The starting design is a nanobody modelled against a VOC domain-containing protein from Bacillales. All structures here are computed, so every effect on binding is a prediction rather than a measurement.

Target sequence: MKLAFLYYPVTNLEDSLAFYRNTFGFEEAWREGEHTVALVLPNSDVRMLIEEDEQELSAGGVFLVDSVDAFYKEHKEYMTFVKEPLDIPPGRYAICRDISGNCLRIIDFSKEKATV

Starting nanobody: DVQLVESGGGLVQPGGSLRLSCAASGRTSSTDIMGWFRQAPGKAREFVVAISRSGYTYDAVSLEGRFTISRDNAKNTVYLQINSLRPEDTAVYYCASRPRLFFSSLRSKSRYKYWGQGTLVTVSS

A model of the two together, with the target as the first chain:
């Protein structure tokens, strides 16, 4: 398991980019399309992924595993999954909860290699 | 804005084949993911297949590999080859497009912003 991204969904991409750039000096590392930008974080190789998505506003860490489906099969009997494994562009994606109810986002790159 | 125009629907016999086309025009970033949904009479619109601009494909498991999607990025056009057609494949087939969006479900119709008018595929003996 590896921390792949800090995920920050936003309602307005350009306003959020201006906020992070002007307040903290976070510069753009790369972007994909009109809705997704990765920001360079100080003293870290982990990127902050800013994504404009009206339907999802829950921020948090995204953890890379070898297989989301294998992770789900191993843990489904004693962990709560808010989202069972589903397809996203880079691969498979699931959301589970820790014992305090915090969401853990789990991905794999079974379809595309993500830029890190 | 993106416009999607489907073609290639029609009447076929069971076991036959069809090739559907969807030409996209307008903002190219909004066509990073293109795909097909279908709606049978009295049923909800369901995911069939999708393809990324890079050529990665995402298939519905229930289709048993009978549906093949391909993409010509120069023409901004996707094609759906449907083989071994069955009566249960009878539906209106909709082309749809969306931005890539890393954590957005590829199978959810609510994540697709642009839709064609649909093309009817009828499979009957």
């Amino acid at each position: 398991m590896k921390l792949a991204f800090l995920y920050y969904p936003v309602t307005n991409l350009e306003d959020s980019l201006a906020f992070y750039r002007n307040t903290f000096g976070f510069e753009e590392a790369w972007r994909e399309g009109e809705h997704t930008v990765a920001l360079v974080l100080p003293n870290s190789d982990v990127r902050m992924l800013i994504e404009e998505d009206e339907q999802e506003l829950s921020a948090g860490g995204v953890f890379l595993v070898d297989s989301v489906d294998a992770f789900y099969k191993e843990h489904k009997e004693y962990m709560t999954f808010v989202k069972e494994p589903l397809d996203i562009p880079p691969g498979r994606y699931a959301i589970c909860r820790d014992i305090s109810g915090n969401c853990l986002r789990i991905i794999d790159f079974s379809k595309e290699k993500a830029t890190v | 804005d993106v416009q999607l125009v489907e073609s290639g629907g029609g009447l076929v016999q069971p076991g036959g084949s069809l090739r559907l086309s969807c030409a996209a025009s307008g903002r190219t970033s909004s066509t990073d993911i293109m795909g097909w949904f279908r709606q049978a009479p009295g049923k909800a619109r369901e995911f069939v297949v999708a393809i990324s601009r890079s050529g990665y494909t995402y298939d519905a498991v229930s289709l048993e590999g009978r549906f093949t999607i391909s993409r010509d990025n120069a023409k901004n056009t996707v094609y759906l080859q449907i083989n071994s057609l069955r009566p249960e494949d009878t539906a209106v087939y909709y082309c749809a497009s969306r931005p890539r969006l890393f954590f957005s479900s590829l199978r959810s119709k609510s994540r697709y912003k642009y839709w064609g008018q649909g093309t009817l595929v009828t499979v009957s003996s």

Numbering runs sequentially along each chain. The binder's CDR3 lays F102 and F103 against a largely hydrophobic patch on the target's strands, while L106 runs alongside the target's D87–P89 loop. CDR2 meets the target's P89, K111 and E112, and CDR1 reaches its E34. Below, mutated residues are the binder's and the residues they touch are the target's.

Can Y56→S, R98→K, F102→Y and F103→Y together be expected to benefit binding? Y56 rests on K111 and E112, R98 grazes P89, and the phenylalanines cover the patch, including F5, Y7 and L49. No, they are predicted to be detrimental, so the start remains the working design. No reliable pose emerges. Hydroxyls may be unwelcome in the patch, but no mutation can be singled out.

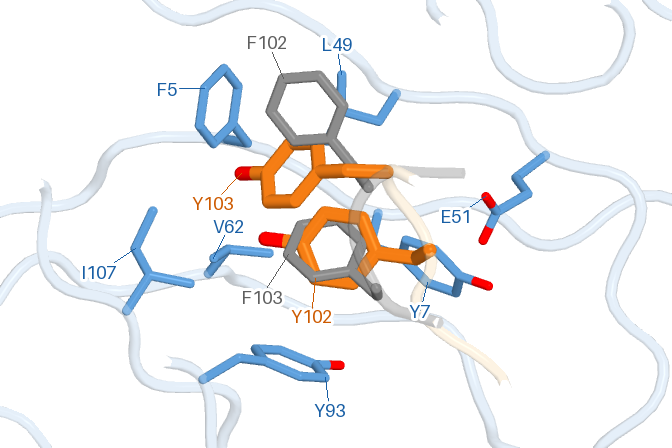
F102→Y and F103→Y near the target's F5, Y7 and L49, with old side chains gray, new ones orange and target residues blue. These views use one predicted model apiece and draw its polar contacts as dashes; some don't hold up in repeat predictions, and the text doesn't count them.

Does a variant with L106→I and R107→S at least match the working design? In CDR3, L106 packs along D87–P89 and hydrogen-bonds to D87 backbone to backbone, while R107 forms a salt bridge with D87. Yes, it is predicted to surpass it, and both mutations carry forward. I106 keeps leucine's contacts, while S107 has no lasting partner. Isoleucine's branching may favor an extended backbone, though the two effects cannot be separated.

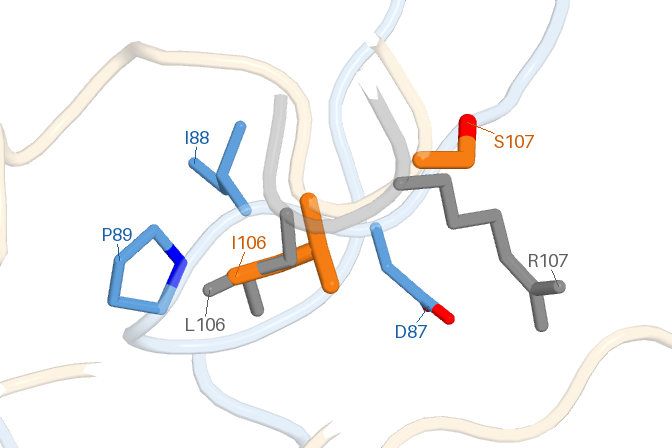
L106→I and R107→S beside the target's D87, I88 and P89.

Is S29→N with P99→Y better, worse or a tie? S29 in CDR1 hydrogen-bonds to E34, and P99 in CDR3 leans on H35. A predicted tie, so neither is kept. N29 only brushes E34, Y99 still meets H35, and the binder's S52 gains a hydrogen bond to E112. Losses and gains may cancel.

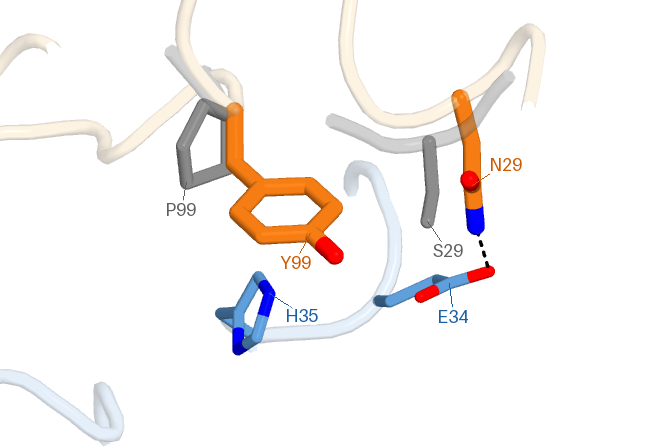
S29→N and P99→Y with the target's E34 and H35.

Can Y58→L with F102→I be regarded as helpful? Y58 in CDR2 touches D87, P89 and K111 and hydrogen-bonds to P89's backbone; F102 contacts F5, L49, P90 and A114 and bonds through its backbone to E51. No, the pair is predicted to hurt and is dropped. The pose shifts, L58 scarcely reaches K111, and I102 keeps only F5 and P90. Either ring may be needed for its reach.

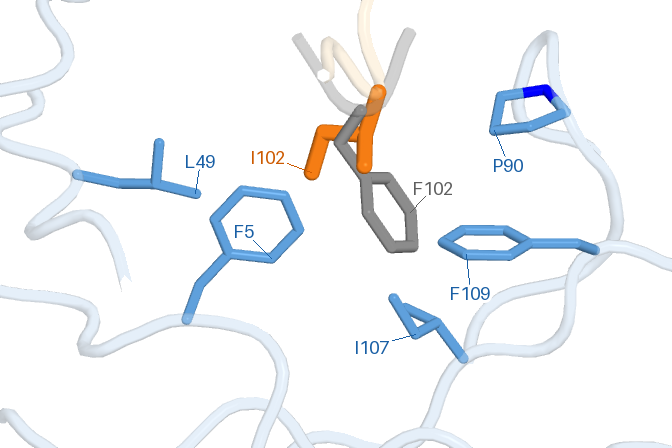
F102→I near the target's F5, L49 and P90, with the old binder laid onto the new pose.

Does I106→G hold the working design's level? I106 lies along D87–P89, backbone-bonded to D87. No, its predicted binding falls far short. The model finds no convincing pose. Glycine can still make backbone bonds, so the likely cause is lost side-chain packing and added flexibility.

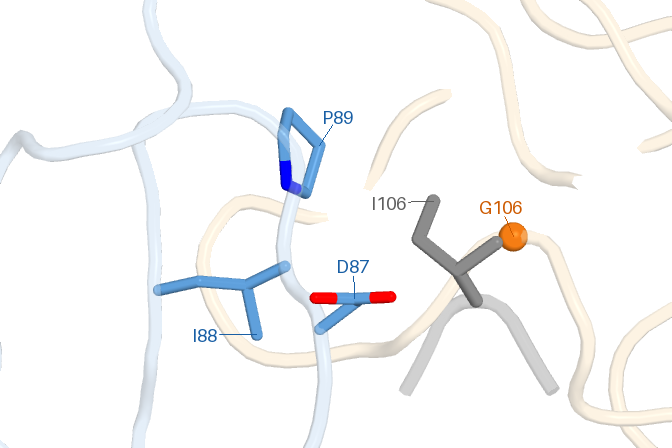
I106→G beside the target's D87, I88 and P89.

How does L101→Y rate: better, worse or level? L101 in CDR3 sits against H35 and E51. Level in the prediction, so leucine stays. Tyrosine touches the same residues, suggesting there is room for a ring but little reward for it.

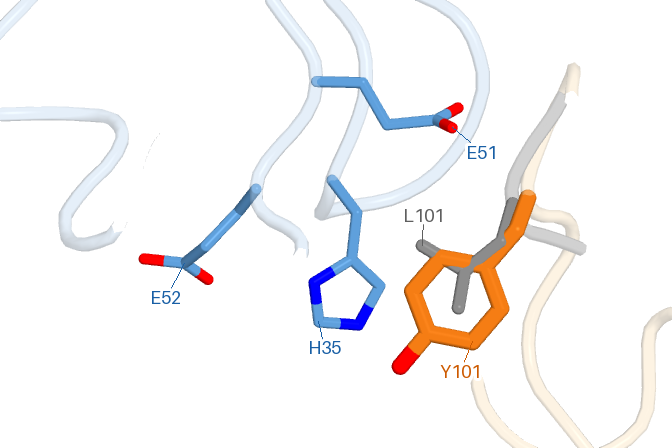
L101→Y with the target's H35, E51 and E52.

Can S105→G be counted as beneficial? S105 in CDR3 rests on L86. No, it is predicted to be detrimental and is discarded. Glycine only skims L86, D87 and I88, and probably also loosens the loop next to I106.

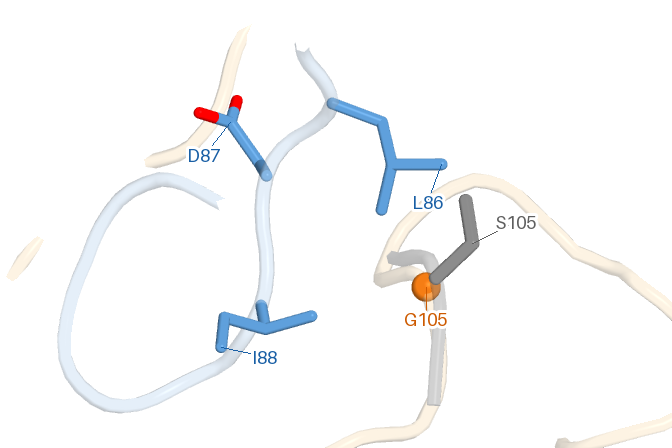
S105→G near the target's L86, D87 and I88.

Is F102→I with I106→W at least as good as the working design? F102 sits in the patch by F5 and L49, and I106 follows D87–P89. No, it is predicted to fall well below it. No dependable pose forms. Isoleucine may underfill the patch and tryptophan may crowd the loop, but neither is tested alone.

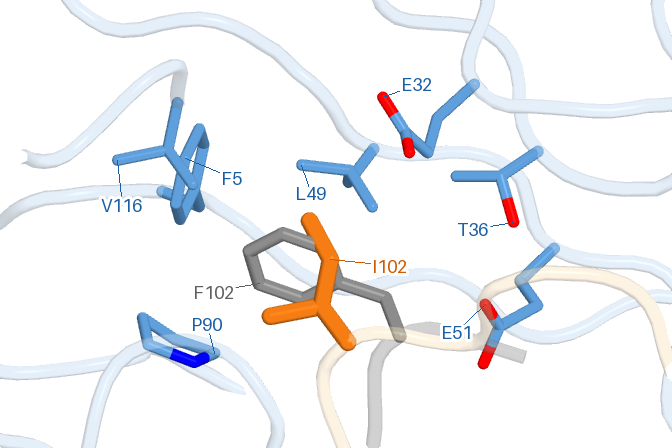
F102→I among the target's F5, T36, L49 and P90.

Is Y56→N a gain, a loss or a tie? Y56 in CDR2 lies against K111 and E112. A predicted tie, leaving the working design unchanged. Asparagine still packs on K111 and hydrogen-bonds to its backbone, which may offset the lost E112 contact.

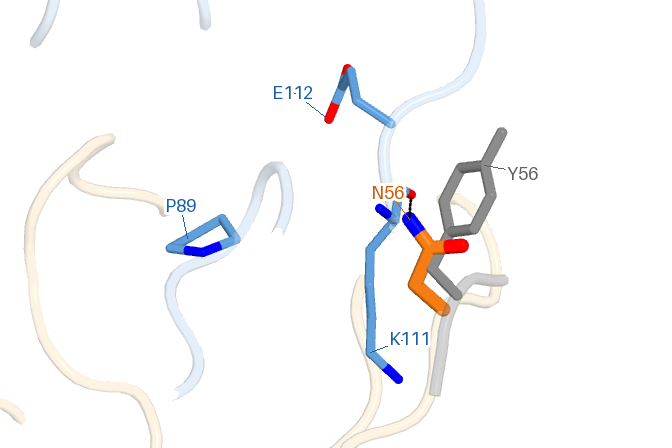
Y56→N with the target's P89, K111 and E112.

Can P99→E be expected to help engage the target? P99 leans on H35. Yes, it is predicted to help and joins the working design. Glutamate keeps that packing and adds a hydrogen bond to H35, which apparently outweighs sitting near the like-charged E34.

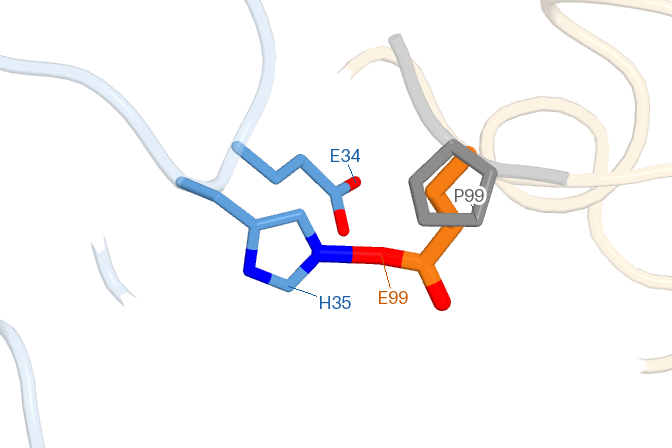
P99→E beside the target's E34 and H35.

Does Y58→R clear the bar the working design sets? Y58 spans D87, P89 and K111, with a hydrogen bond to P89's backbone. No, it is predicted to miss by a wide margin. The pose becomes uncertain. Arginine, like leucine earlier, lacks the ring that probably suits P89, and its charge may also repel K111.

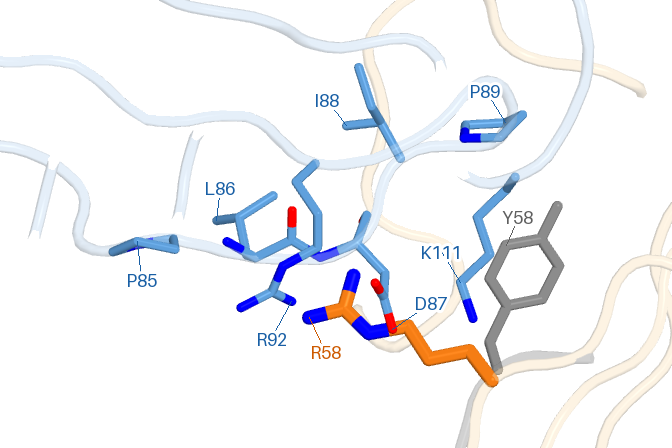
Y58→R near the target's D87, P89 and K111, with the variant laid onto the earlier design's pose.

Does F103→L come out better, worse or even? F103 packs against Y7, L49, V62, Y93 and I107. Better in the prediction, so it is kept. Leucine packs only against Y7 and Y93, and the binder's F102 loses a contact with E32. The contacts do not explain the gain; a smaller hydrophobic side chain may simply fit more easily.

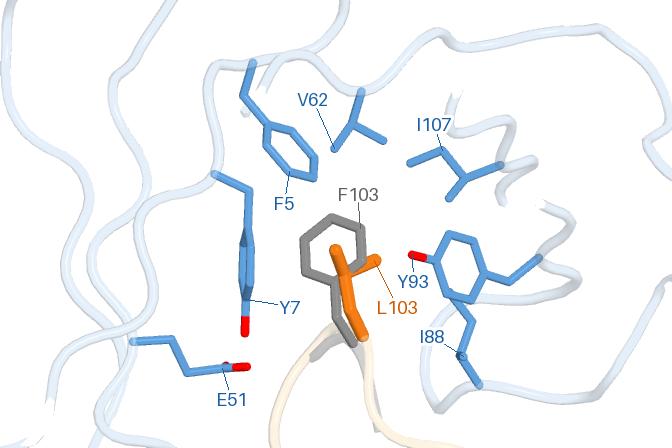
F103→L among the target's Y7, V62, Y93 and I107.

Can Y56→N with S104→F be considered beneficial? Y56 meets K111 and E112, while S104 in CDR3 only brushes D87–P89. No, the pair is predicted to be strongly detrimental and is set aside. N56 bonds to K111 as before. F104 settles on E51, which the binder's L101 loses, and the binder's S110 and R111 lose contacts with Q55. Since Y56→N alone was neutral, the new ring probably disturbs this version of the loop.

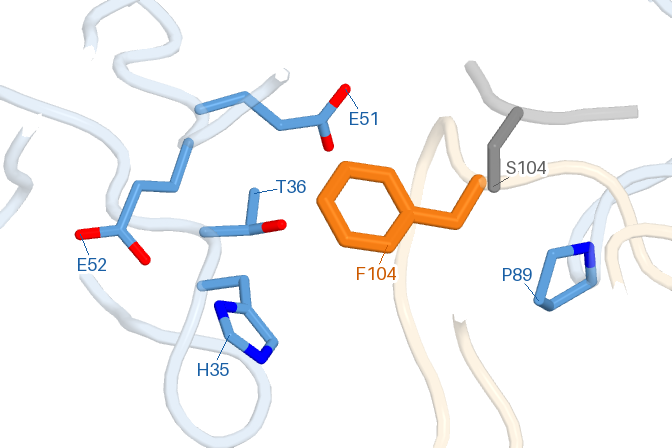
S104→F near the target's H35, E51 and E52.

Does S29→E with S105→G keep up with the working design? S29 hydrogen-bonds to E34, and S105 rests on L86. No, it is predicted to lag far behind. Glycine again barely reaches L86, and E29 brings negative charge beside E34 without the hydrogen bond. S105→G hurt on its own, and repulsion may deepen the loss.

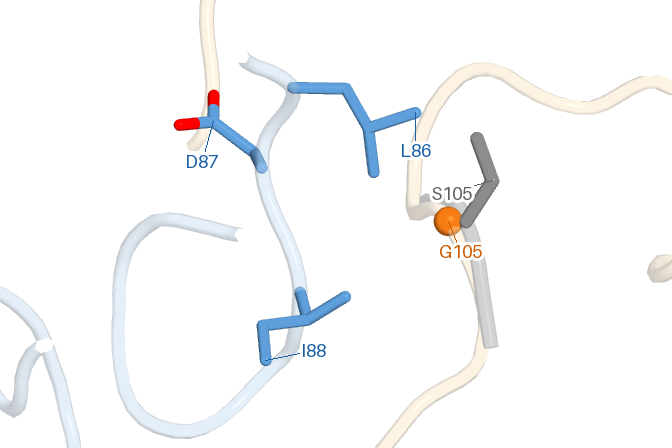
S105→G beside the target's L86, D87 and I88.

Is the combination of Y56→N, L101→R, S104→F and S105→P better, worse or a tie? Y56 touches K111 and E112, L101 touches H35 and E51, S104 grazes D87–P89, and S105 meets L86. Better, as modelled, and all four carry forward. N56 bonds to K111's backbone, R101 keeps leucine's contacts and adds a hydrogen bond to E52's backbone, and P105 packs on L86, though the binder's S29 loses its packing on E34. F104 now rests on D53 instead of E51. Arginine may suit this acidic stretch, and proline may shape the loop to accommodate the ring, but the credit belongs to the set.

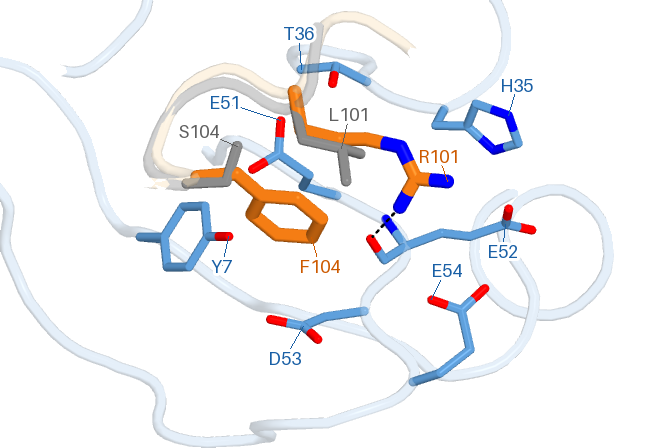
L101→R and S104→F near the target's H35, E51, E52 and D53.

That variant is the best overall, with a confidently modelled interface and predicted binding far better than the start's.

Final nanobody: DVQLVESGGGLVQPGGSLRLSCAASGRTSSTDIMGWFRQAPGKAREFVVAISRSGNTYDAVSLEGRFTISRDNAKNTVYLQINSLRPEDTAVYYCASRERRFLFPISSKSRYKYWGQGTLVTVSS

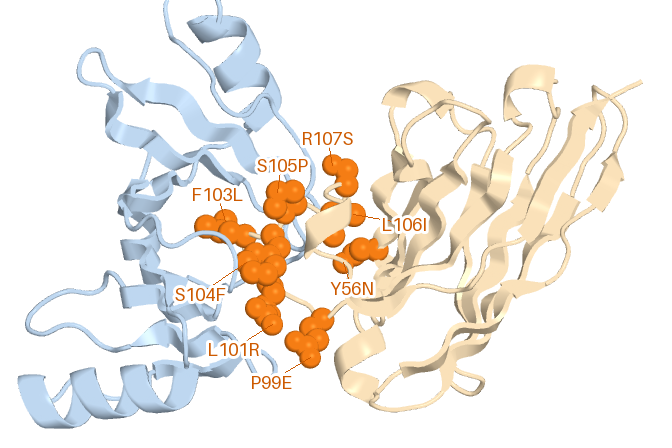
The whole final complex, with the target pale blue, the binder pale orange and side chains that differ from the start as orange spheres.

The predictions favor a binder whose CDR3 fills the target's hydrophobic patch, with phenylalanine at 102 against F5 and L49 and leucine at 103 against Y7 and Y93, both backbone-bonded to E51. Along the target's L86–P89 loop, they favor serine or proline at 105, a medium hydrophobic residue such as isoleucine at 106, and tyrosine at 58.

Around that core, the favored design uses glutamate at 99 to hydrogen-bond with the target's H35, and arginines at 27, 100, 101 and 111 to meet its acidic residues. Positions 56 and 101 tolerate varied side chains, while phenylalanine at 104 appears to depend on its neighbors. The predictions argue against glycine at 105 or 106 and arginine at 58 and, less firmly because these mutations came with others, against replacing F102 or placing glutamate at 29.